The starting design was a 71-residue minibinder against an anti-sigma factor antagonist from Streptomyces, possibly a single domain of that protein. All structures and binding outcomes described here were computed, and none was measured.

Target sequence: MVLDRHCRVPPEGTAMAASPSSLHVDIVSGFDPALVRVHGDLDIASAPSLRAALAPLLHRRVELDLTDVAFIDSSGINALTAHHRHCGLAGGRITVIESSRSVQRVLHITGVDAILTHPRDPEDPGRGRREDPPHTP

Starting binder sequence: PSIKEIIIRKLKEMMEALSEIQKELTELLEIAEDAGDDKYYEEIEKILKIKFQQFAYVIFIYEDFVYDDDD

Backbone model:
């Protein structure tokens, strides 16, 4: 049997799966805006995984829950701000709705909280209006 | 490996080192906050802002080098 080589994209889980990334990204179905929960650190090792997980959502409104992110560095910040910028071009939006205290400090220190956590405009009728979920937690 | 690949690898190594420094500074911020030491918190915060700017510059150089179209 001859191994078929699709050269453009490595077959599932090749060298990229070998990277020691501890990042898990859960896209919670049934929500609009899309609810995305991130677990692990957002750093140079995991930033590519975050970018890949968010890339299919560029056209969507995304609410990002970073409560289980213990650490974020400049690579993680860059991944979030790059996605935010690309969302603006593609008609989507990303907002951090929750974060750990460590992440909150970094977002504040860098000033990125002004971009990603949106203080509500006084004329905007409340952000984050949610439909009832199909079932309770 | 090509010269370009070597430079890219070195820039990634620099970003990894800066990431580790930011991690240590973030842990020190937590220690200072838990101790209620506002002066040390503010000093560590100043250092962390500088390191974030330095890391951002390394990212800029890396991206400029990777996406250079002079070839």
């Amino acid at each position: 049997m001859v191994l078929d080589r699709h050269c453009r994209v490595p077959p599932e889980g090749t060298a990229m799966a070998a990277s020691p990334s501890s990042l898990h990204v859960d896209i919670v179905s049934g929500f609009d805006p899309a609810l995305v929960r991130v677990h692990g650190d957002l750093d140079i090792a995991s930033a590519p995984s975050l970018r890949a997980a968010l890339a299919p959502l560029l056209h969507r409104r995304v609410e990002l829950d970073l409560t289980d992110v213990a650490f974020i560095d400049s690579s993680g910040i860059n991944a979030l701000t790059a996605h935010h910028r690309h969302c603006g071009l593609a008609g989507g939006r990303i907002t951090v709705i929750e974060s750990s205290r460590s992440v909150q400090r970094v977002l504040h220190i860098t000033g990125v909280d002004a971009i990603l956590t949106h203080p509500r405009d006084p004329e905007d009728p409340g952000r984050g209006r949610r439909e009832d979920p199909p079932h309770t937690p | 490996p090509s010269i370009k690949e070597i430079i890219i690898r070195k820039l990634k190594e620099m970003m990894e080192a800066l990431s580790e420094i930011q991690k240590e500074l973030t842990e020190l911020l937590e220690i200072a906050e838990d101790a209620g030491d506002d002066k040390y918190y503010e000093e560590i915060e100043k250092i962390l802002k500088i390191k974030f700017q330095q890391f951002a510059y390394v990212i800029f150089i890396y991206e400029d080098f990777v996406y250079d179209d002079d070839d």

The binder rested on two helices. Along the first, M15 and E16 touched target I44, S19 and Q22 hydrogen-bonded to target D73 and S74 respectively, and K23 and T26 lay against target F71. Farther on, E33 formed salt bridges with target R101 and R105. On the second helix, E45, L48 and K49 gathered around target I109, while F52, F55 and I59 covered the target surface around S74. Each mutation was made on the best design so far, called the reference.

## Design 1: E33W

Predicted affinity following E33W turned out about the same. Tryptophan lay against target R101 and R105, where glutamate had formed salt bridges, and binder I59 lost touch with target N78. An aromatic ring can pack well against arginine, which may have offset the lost charge pairing. E33 was retained.

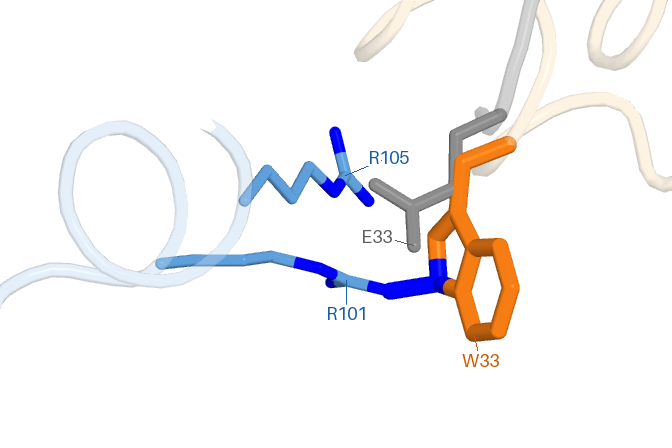
E33W beside target R101 and R105, with the old side chain in gray, the new one in orange and target residues in blue. These views use one predicted model apiece and draw its polar contacts as dashes; the discussion ignores those that don't recur across predictions.

## Design 2: K23R

The K23R design's modelled affinity was higher than the reference's. Lysine had only leaned on target F71, whereas arginine kept that contact and added salt bridges to target D41 and D43. Its longer reach and broad, charged tip probably suited this acidic loop. This design became the reference.

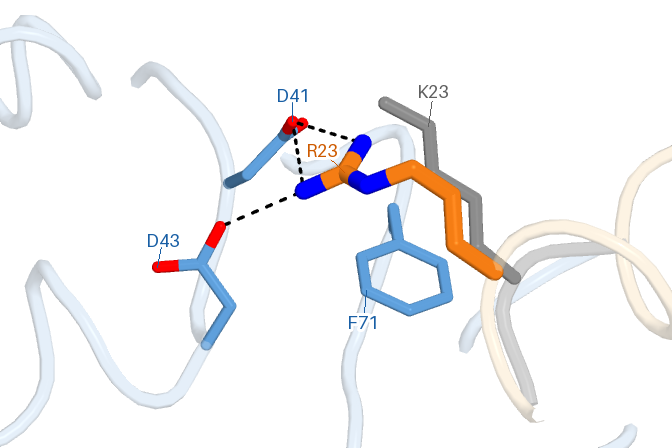
K23R with target D41, D43 and F71.

## Design 3: F52L

Next came F52L, with predicted affinity maintained. In the reference, phenylalanine contacted target D73, S74, V106 and T110. Leucine packed against target V106 and I109, and its backbone hydrogen-bonded to target S74, while binder Q22 lost its bonds to that serine. The ring appeared dispensable, but F52 stayed.

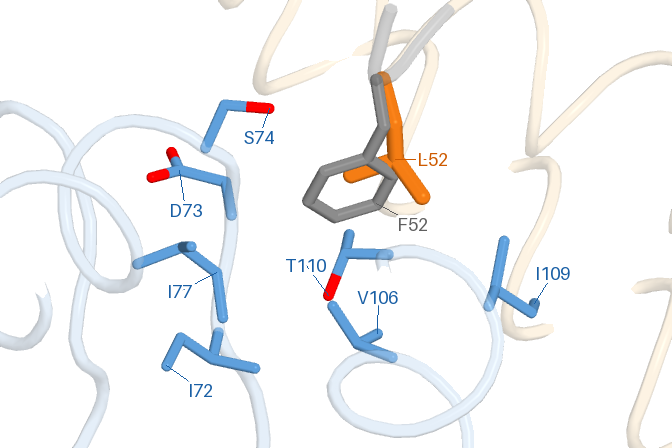
F52L among target I72, D73, S74, I77, V106, I109 and T110.

## Design 4: M15L

After M15L, the binder was expected to bind much as before. Leucine met target I44 just as methionine had, suggesting that either nonpolar side chain could serve this contact. The reference was unchanged.

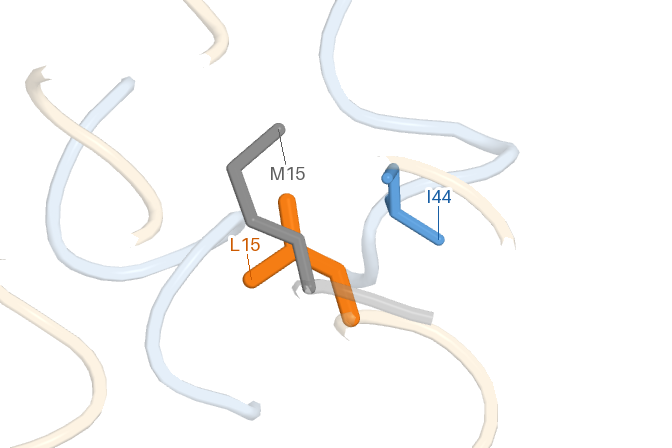
M15L beside target I44.

## Design 5: Q22R

Under Q22R, computed affinity fell sharply. Glutamine had hydrogen-bonded to target S74, including its backbone. With arginine, the binder could not be placed reliably, so there were no new contacts to interpret. A long, charged side chain may have been hard to accommodate here. The mutation was dropped.

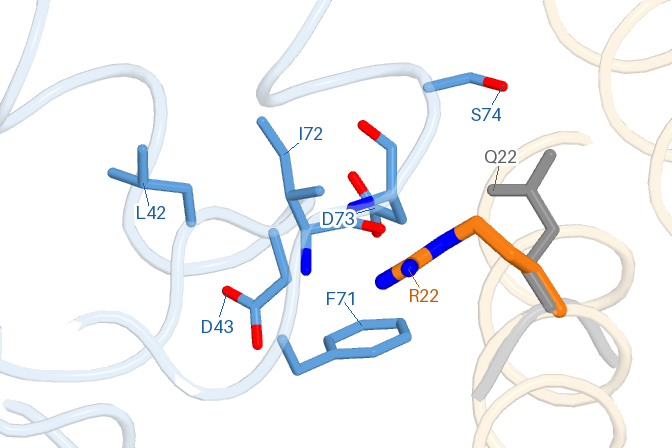
Q22R laid onto the earlier design's pose, with target L42, D43, F71, I72, D73 and S74.

## Design 6: R23H

Predicted affinity following R23H came out lower. Histidine still touched target F71, but the salt bridges to target D41 and D43 disappeared. Being shorter and mostly uncharged, it was probably a poor partner for the aspartates. R23 was kept.

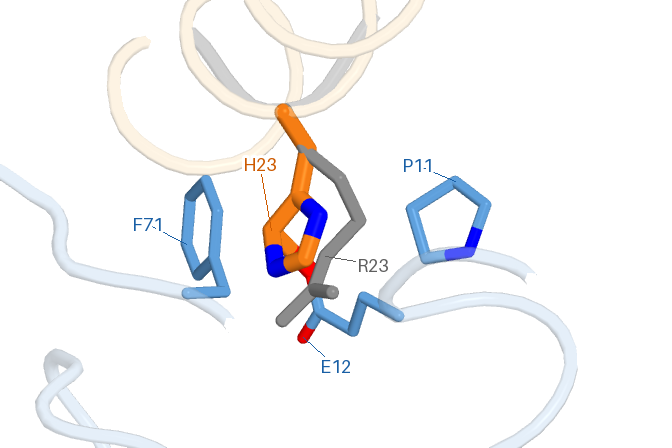
R23H with target P11, E12 and F71, the old binder laid onto the new pose.

## Design 7: F52Y

The F52Y design's modelled affinity roughly matched the reference's. Tyrosine preserved the ring's contacts and added hydrogen bonds to the backbone of target I72 and, through its own backbone, to target S74. Binder E16 lost contact with target I44. The added bonds brought no evident net benefit, and F52 remained.

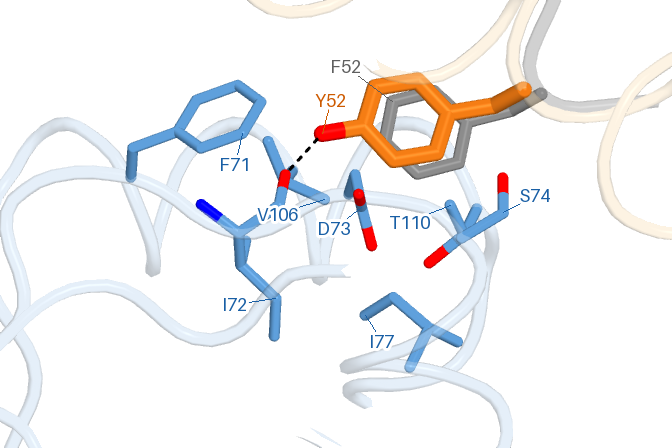
F52Y among target F71, I72, D73, S74, I77, V106 and T110.

## Design 8: F55M

Next was F55M, and predicted affinity improved. Methionine lay against target S74, as phenylalanine had, and the backbone of binder F52 gained a hydrogen bond to that serine. A slimmer, flexible side chain may have let the helix settle better. That bond had also appeared with F52L and F52Y without a gain, so it was unlikely to be the whole explanation. This design became the reference.

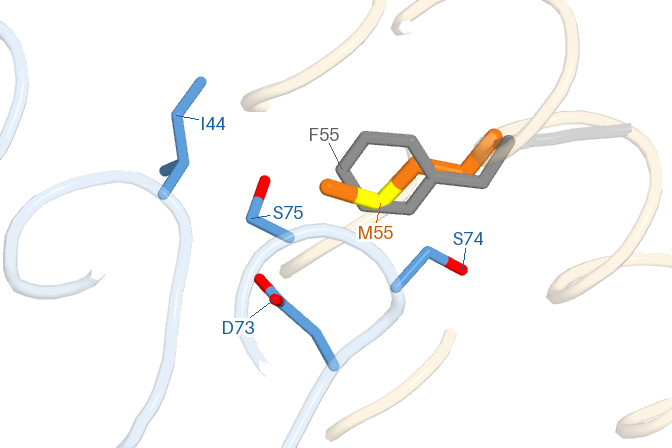
F55M with target I44, D73, S74 and S75, the old binder laid onto the new pose.

## Design 9: I59N

After I59N, the binder was expected to bind far more loosely. Isoleucine had packed against target S74 and S75, whereas asparagine hydrogen-bonded to S75, and the binder shifted. Binder Q22 exchanged its bonds to target S74 for one to the backbone of target I72, and binder E30 paired with target R105. These polar contacts apparently could not replace the nonpolar packing. I59 was retained.

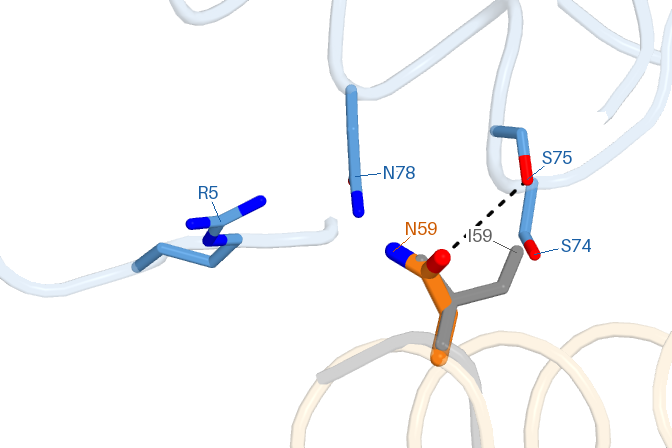
I59N with target R5, S74, S75 and N78, the old binder laid onto the new pose.

## Design 10: L48M

Under L48M, computed affinity hardly moved. Methionine took over leucine's contact with target I109, a nonpolar surface that seemed to accept either shape. The mutation was not carried forward.

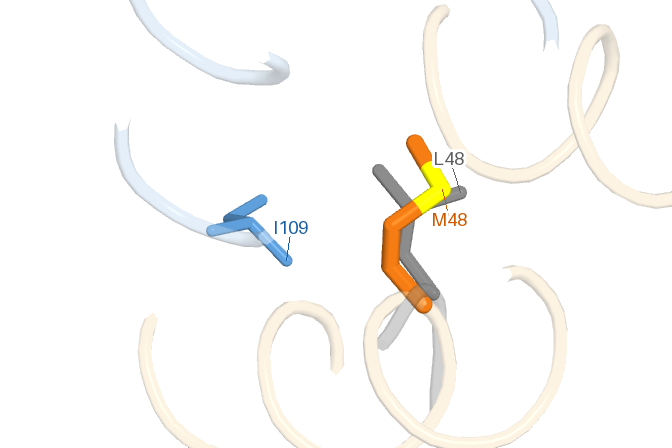
L48M beside target I109.

## Design 11: S19F

Predicted affinity following S19F turned out much lower. Serine had sat against target D73 and hydrogen-bonded to it, while the phenylalanine design had no trustworthy bound arrangement. The ring could not supply that bond and probably crowded the aspartate, though this mutation could not separate the two effects. S19 stayed.

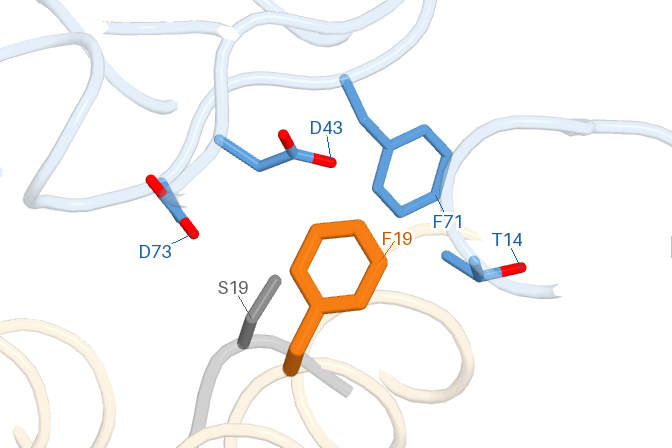
S19F with target T14, D43, F71 and D73.

## Design 12: Q22I

The Q22I design's modelled affinity exceeded the reference's. Isoleucine kept glutamine's packing against target F71 and D73 while giving up the hydrogen bonds to target S74. Binder M55 gained contact with target I44, although binder T26 left target F71 and binder E63 lost a hydrogen bond to target N78.

Taken with Q22R, this suggested that a compact nonpolar side chain suited the site best. Glutamine's bonds may not have repaid the cost of stripping water from its amide. This design became the reference.

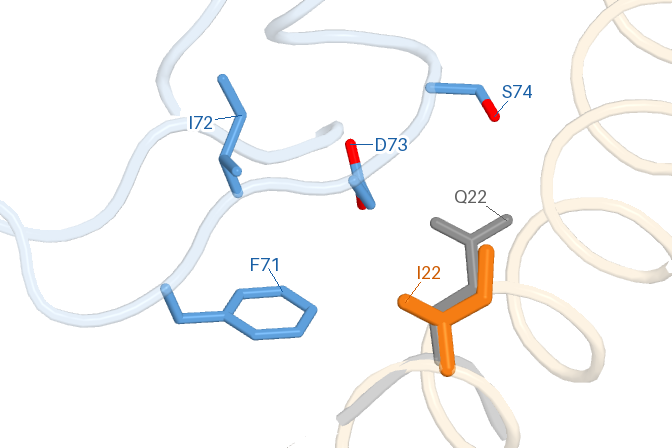
Q22I with target F71, I72, D73 and S74.

## Design 13: I59V

Then came I59V, and predicted affinity worsened. Valine still met target S74 and S75 and also touched target N78, to which binder E63 regained its hydrogen bond. Binder L29 lost contact with target R105. These changes did not clearly explain the decline, though the smaller valine may have filled the space less well. I59 was kept.

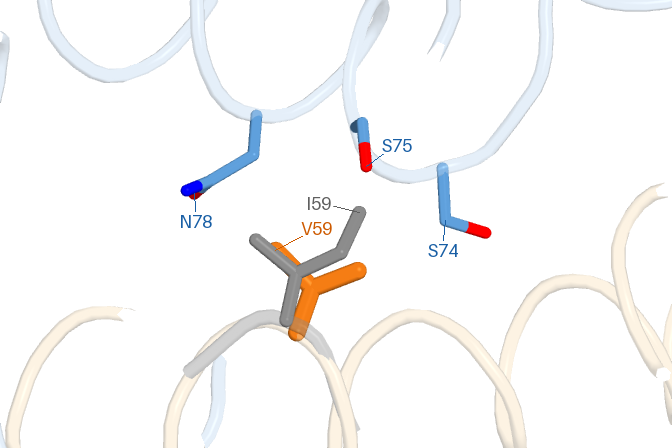
I59V with target S74, S75 and N78, the old binder laid onto the new pose.

## Design 14: I59Y

After I59Y, the binder was expected to bind much more weakly. Tyrosine hydrogen-bonded to target R51 and lay against target N78, abandoning isoleucine's packing on target S74 and S75. Binder L29 again lost target R105. With polar, smaller and larger replacements all faring worse, the site appeared to depend on isoleucine's size and nonpolar shape. The reference stood.

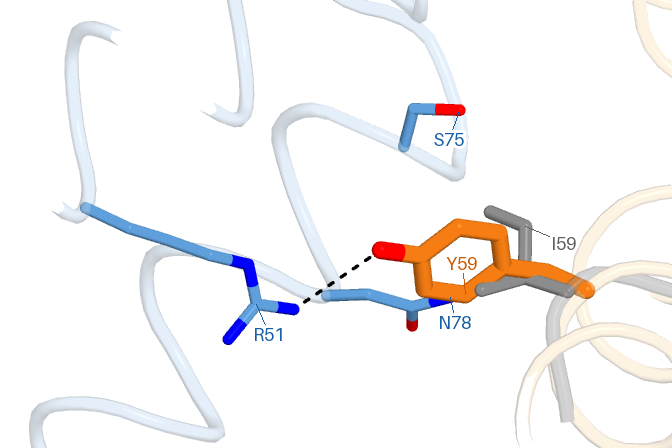
I59Y with target R51, S75 and N78, the old binder laid onto the new pose.

## Design 15: L48I

Under L48I, computed affinity stayed about level. Isoleucine met target I109 as leucine had, again suggesting tolerance of similar nonpolar residues. The contact between binder L29 and target R105 vanished here too, so its loss alone was unlikely to explain the I59V and I59Y results. L48 remained.

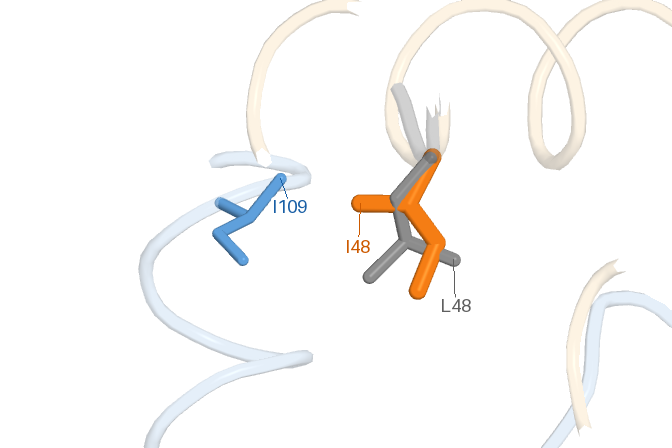
L48I beside target I109, the old binder laid onto the new pose.

## Design 16: E45M

Predicted affinity following E45M was essentially unchanged. Methionine rested on target I109, as glutamate had, and binder Y41 gained a hydrogen bond to target R105. Glutamate's carbon stem may already have provided enough packing. The mutation was not adopted.

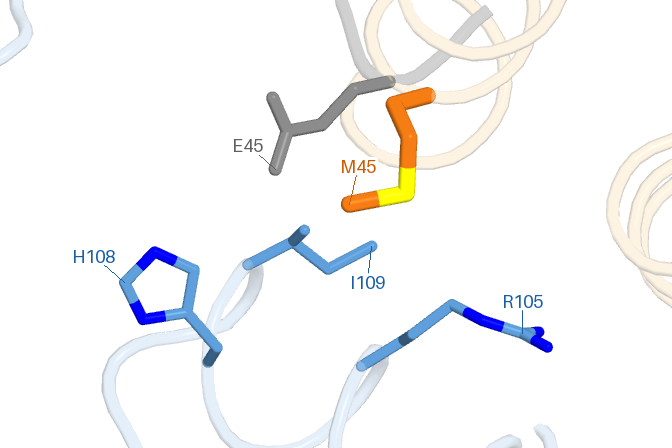
E45M with target R105, H108 and I109.

## Design 17: R23W

The R23W design's modelled affinity was lower than the reference's. Tryptophan packed against target F71 and R8 but lost the salt bridges to target D41 and D43. As with histidine, ring contacts apparently could not substitute for charge pairing. R23 was retained.

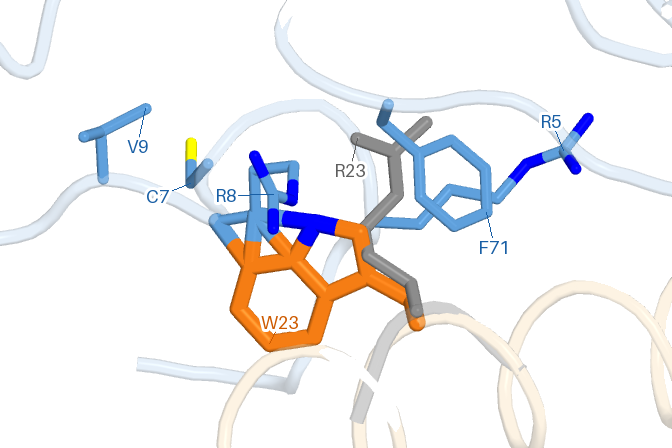
R23W with target R5, C7, R8, V9 and F71, the old binder laid onto the new pose.

## The resulting binder

The best design overall was design 12, carrying K23R, F55M and Q22I. It had a confidently modelled interface and was predicted to bind far better than the starting design.

Final binder sequence: PSIKEIIIRKLKEMMEALSEIIRELTELLEIAEDAGDDKYYEEIEKILKIKFQQMAYVIFIYEDFVYDDDD

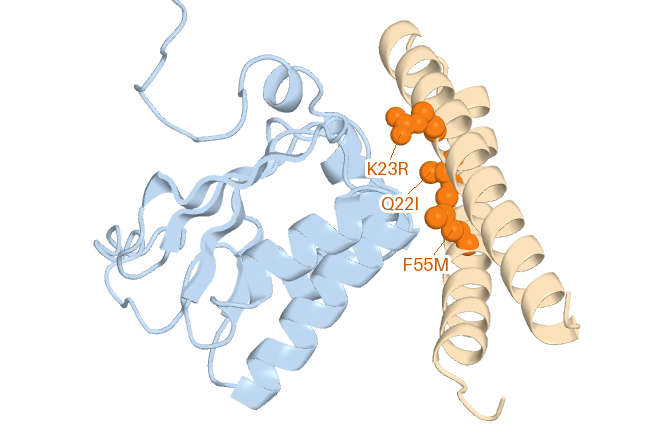
The whole final complex, with the target in pale blue, the binder in pale orange and side chains that differ from the start as orange spheres.

## What the target favored

The predictions favored a close fit along target F71 to S75, with charge pairing beside it. On the binder's first helix, that meant a small hydrogen-bonding serine at 19 against target D73, a compact nonpolar isoleucine at 22 against target F71 and D73, and arginine at 23 reaching target D41 and D43. On the second, it meant flexible methionine at 55 near target I44, D73 and S74, and isoleucine at 59 over target S74 and S75.

Binder positions 15, 48 and 52 accepted the other largely nonpolar residues tried, and 33 and 45 tolerated losing their charge, all without predicted gain. The predictions argued against a bulky ring at 19, arginine at 22, aromatic replacements at 23, and smaller, polar or aromatic residues at 59. Added hydrogen bonds were an unreliable guide, especially where they displaced nonpolar packing.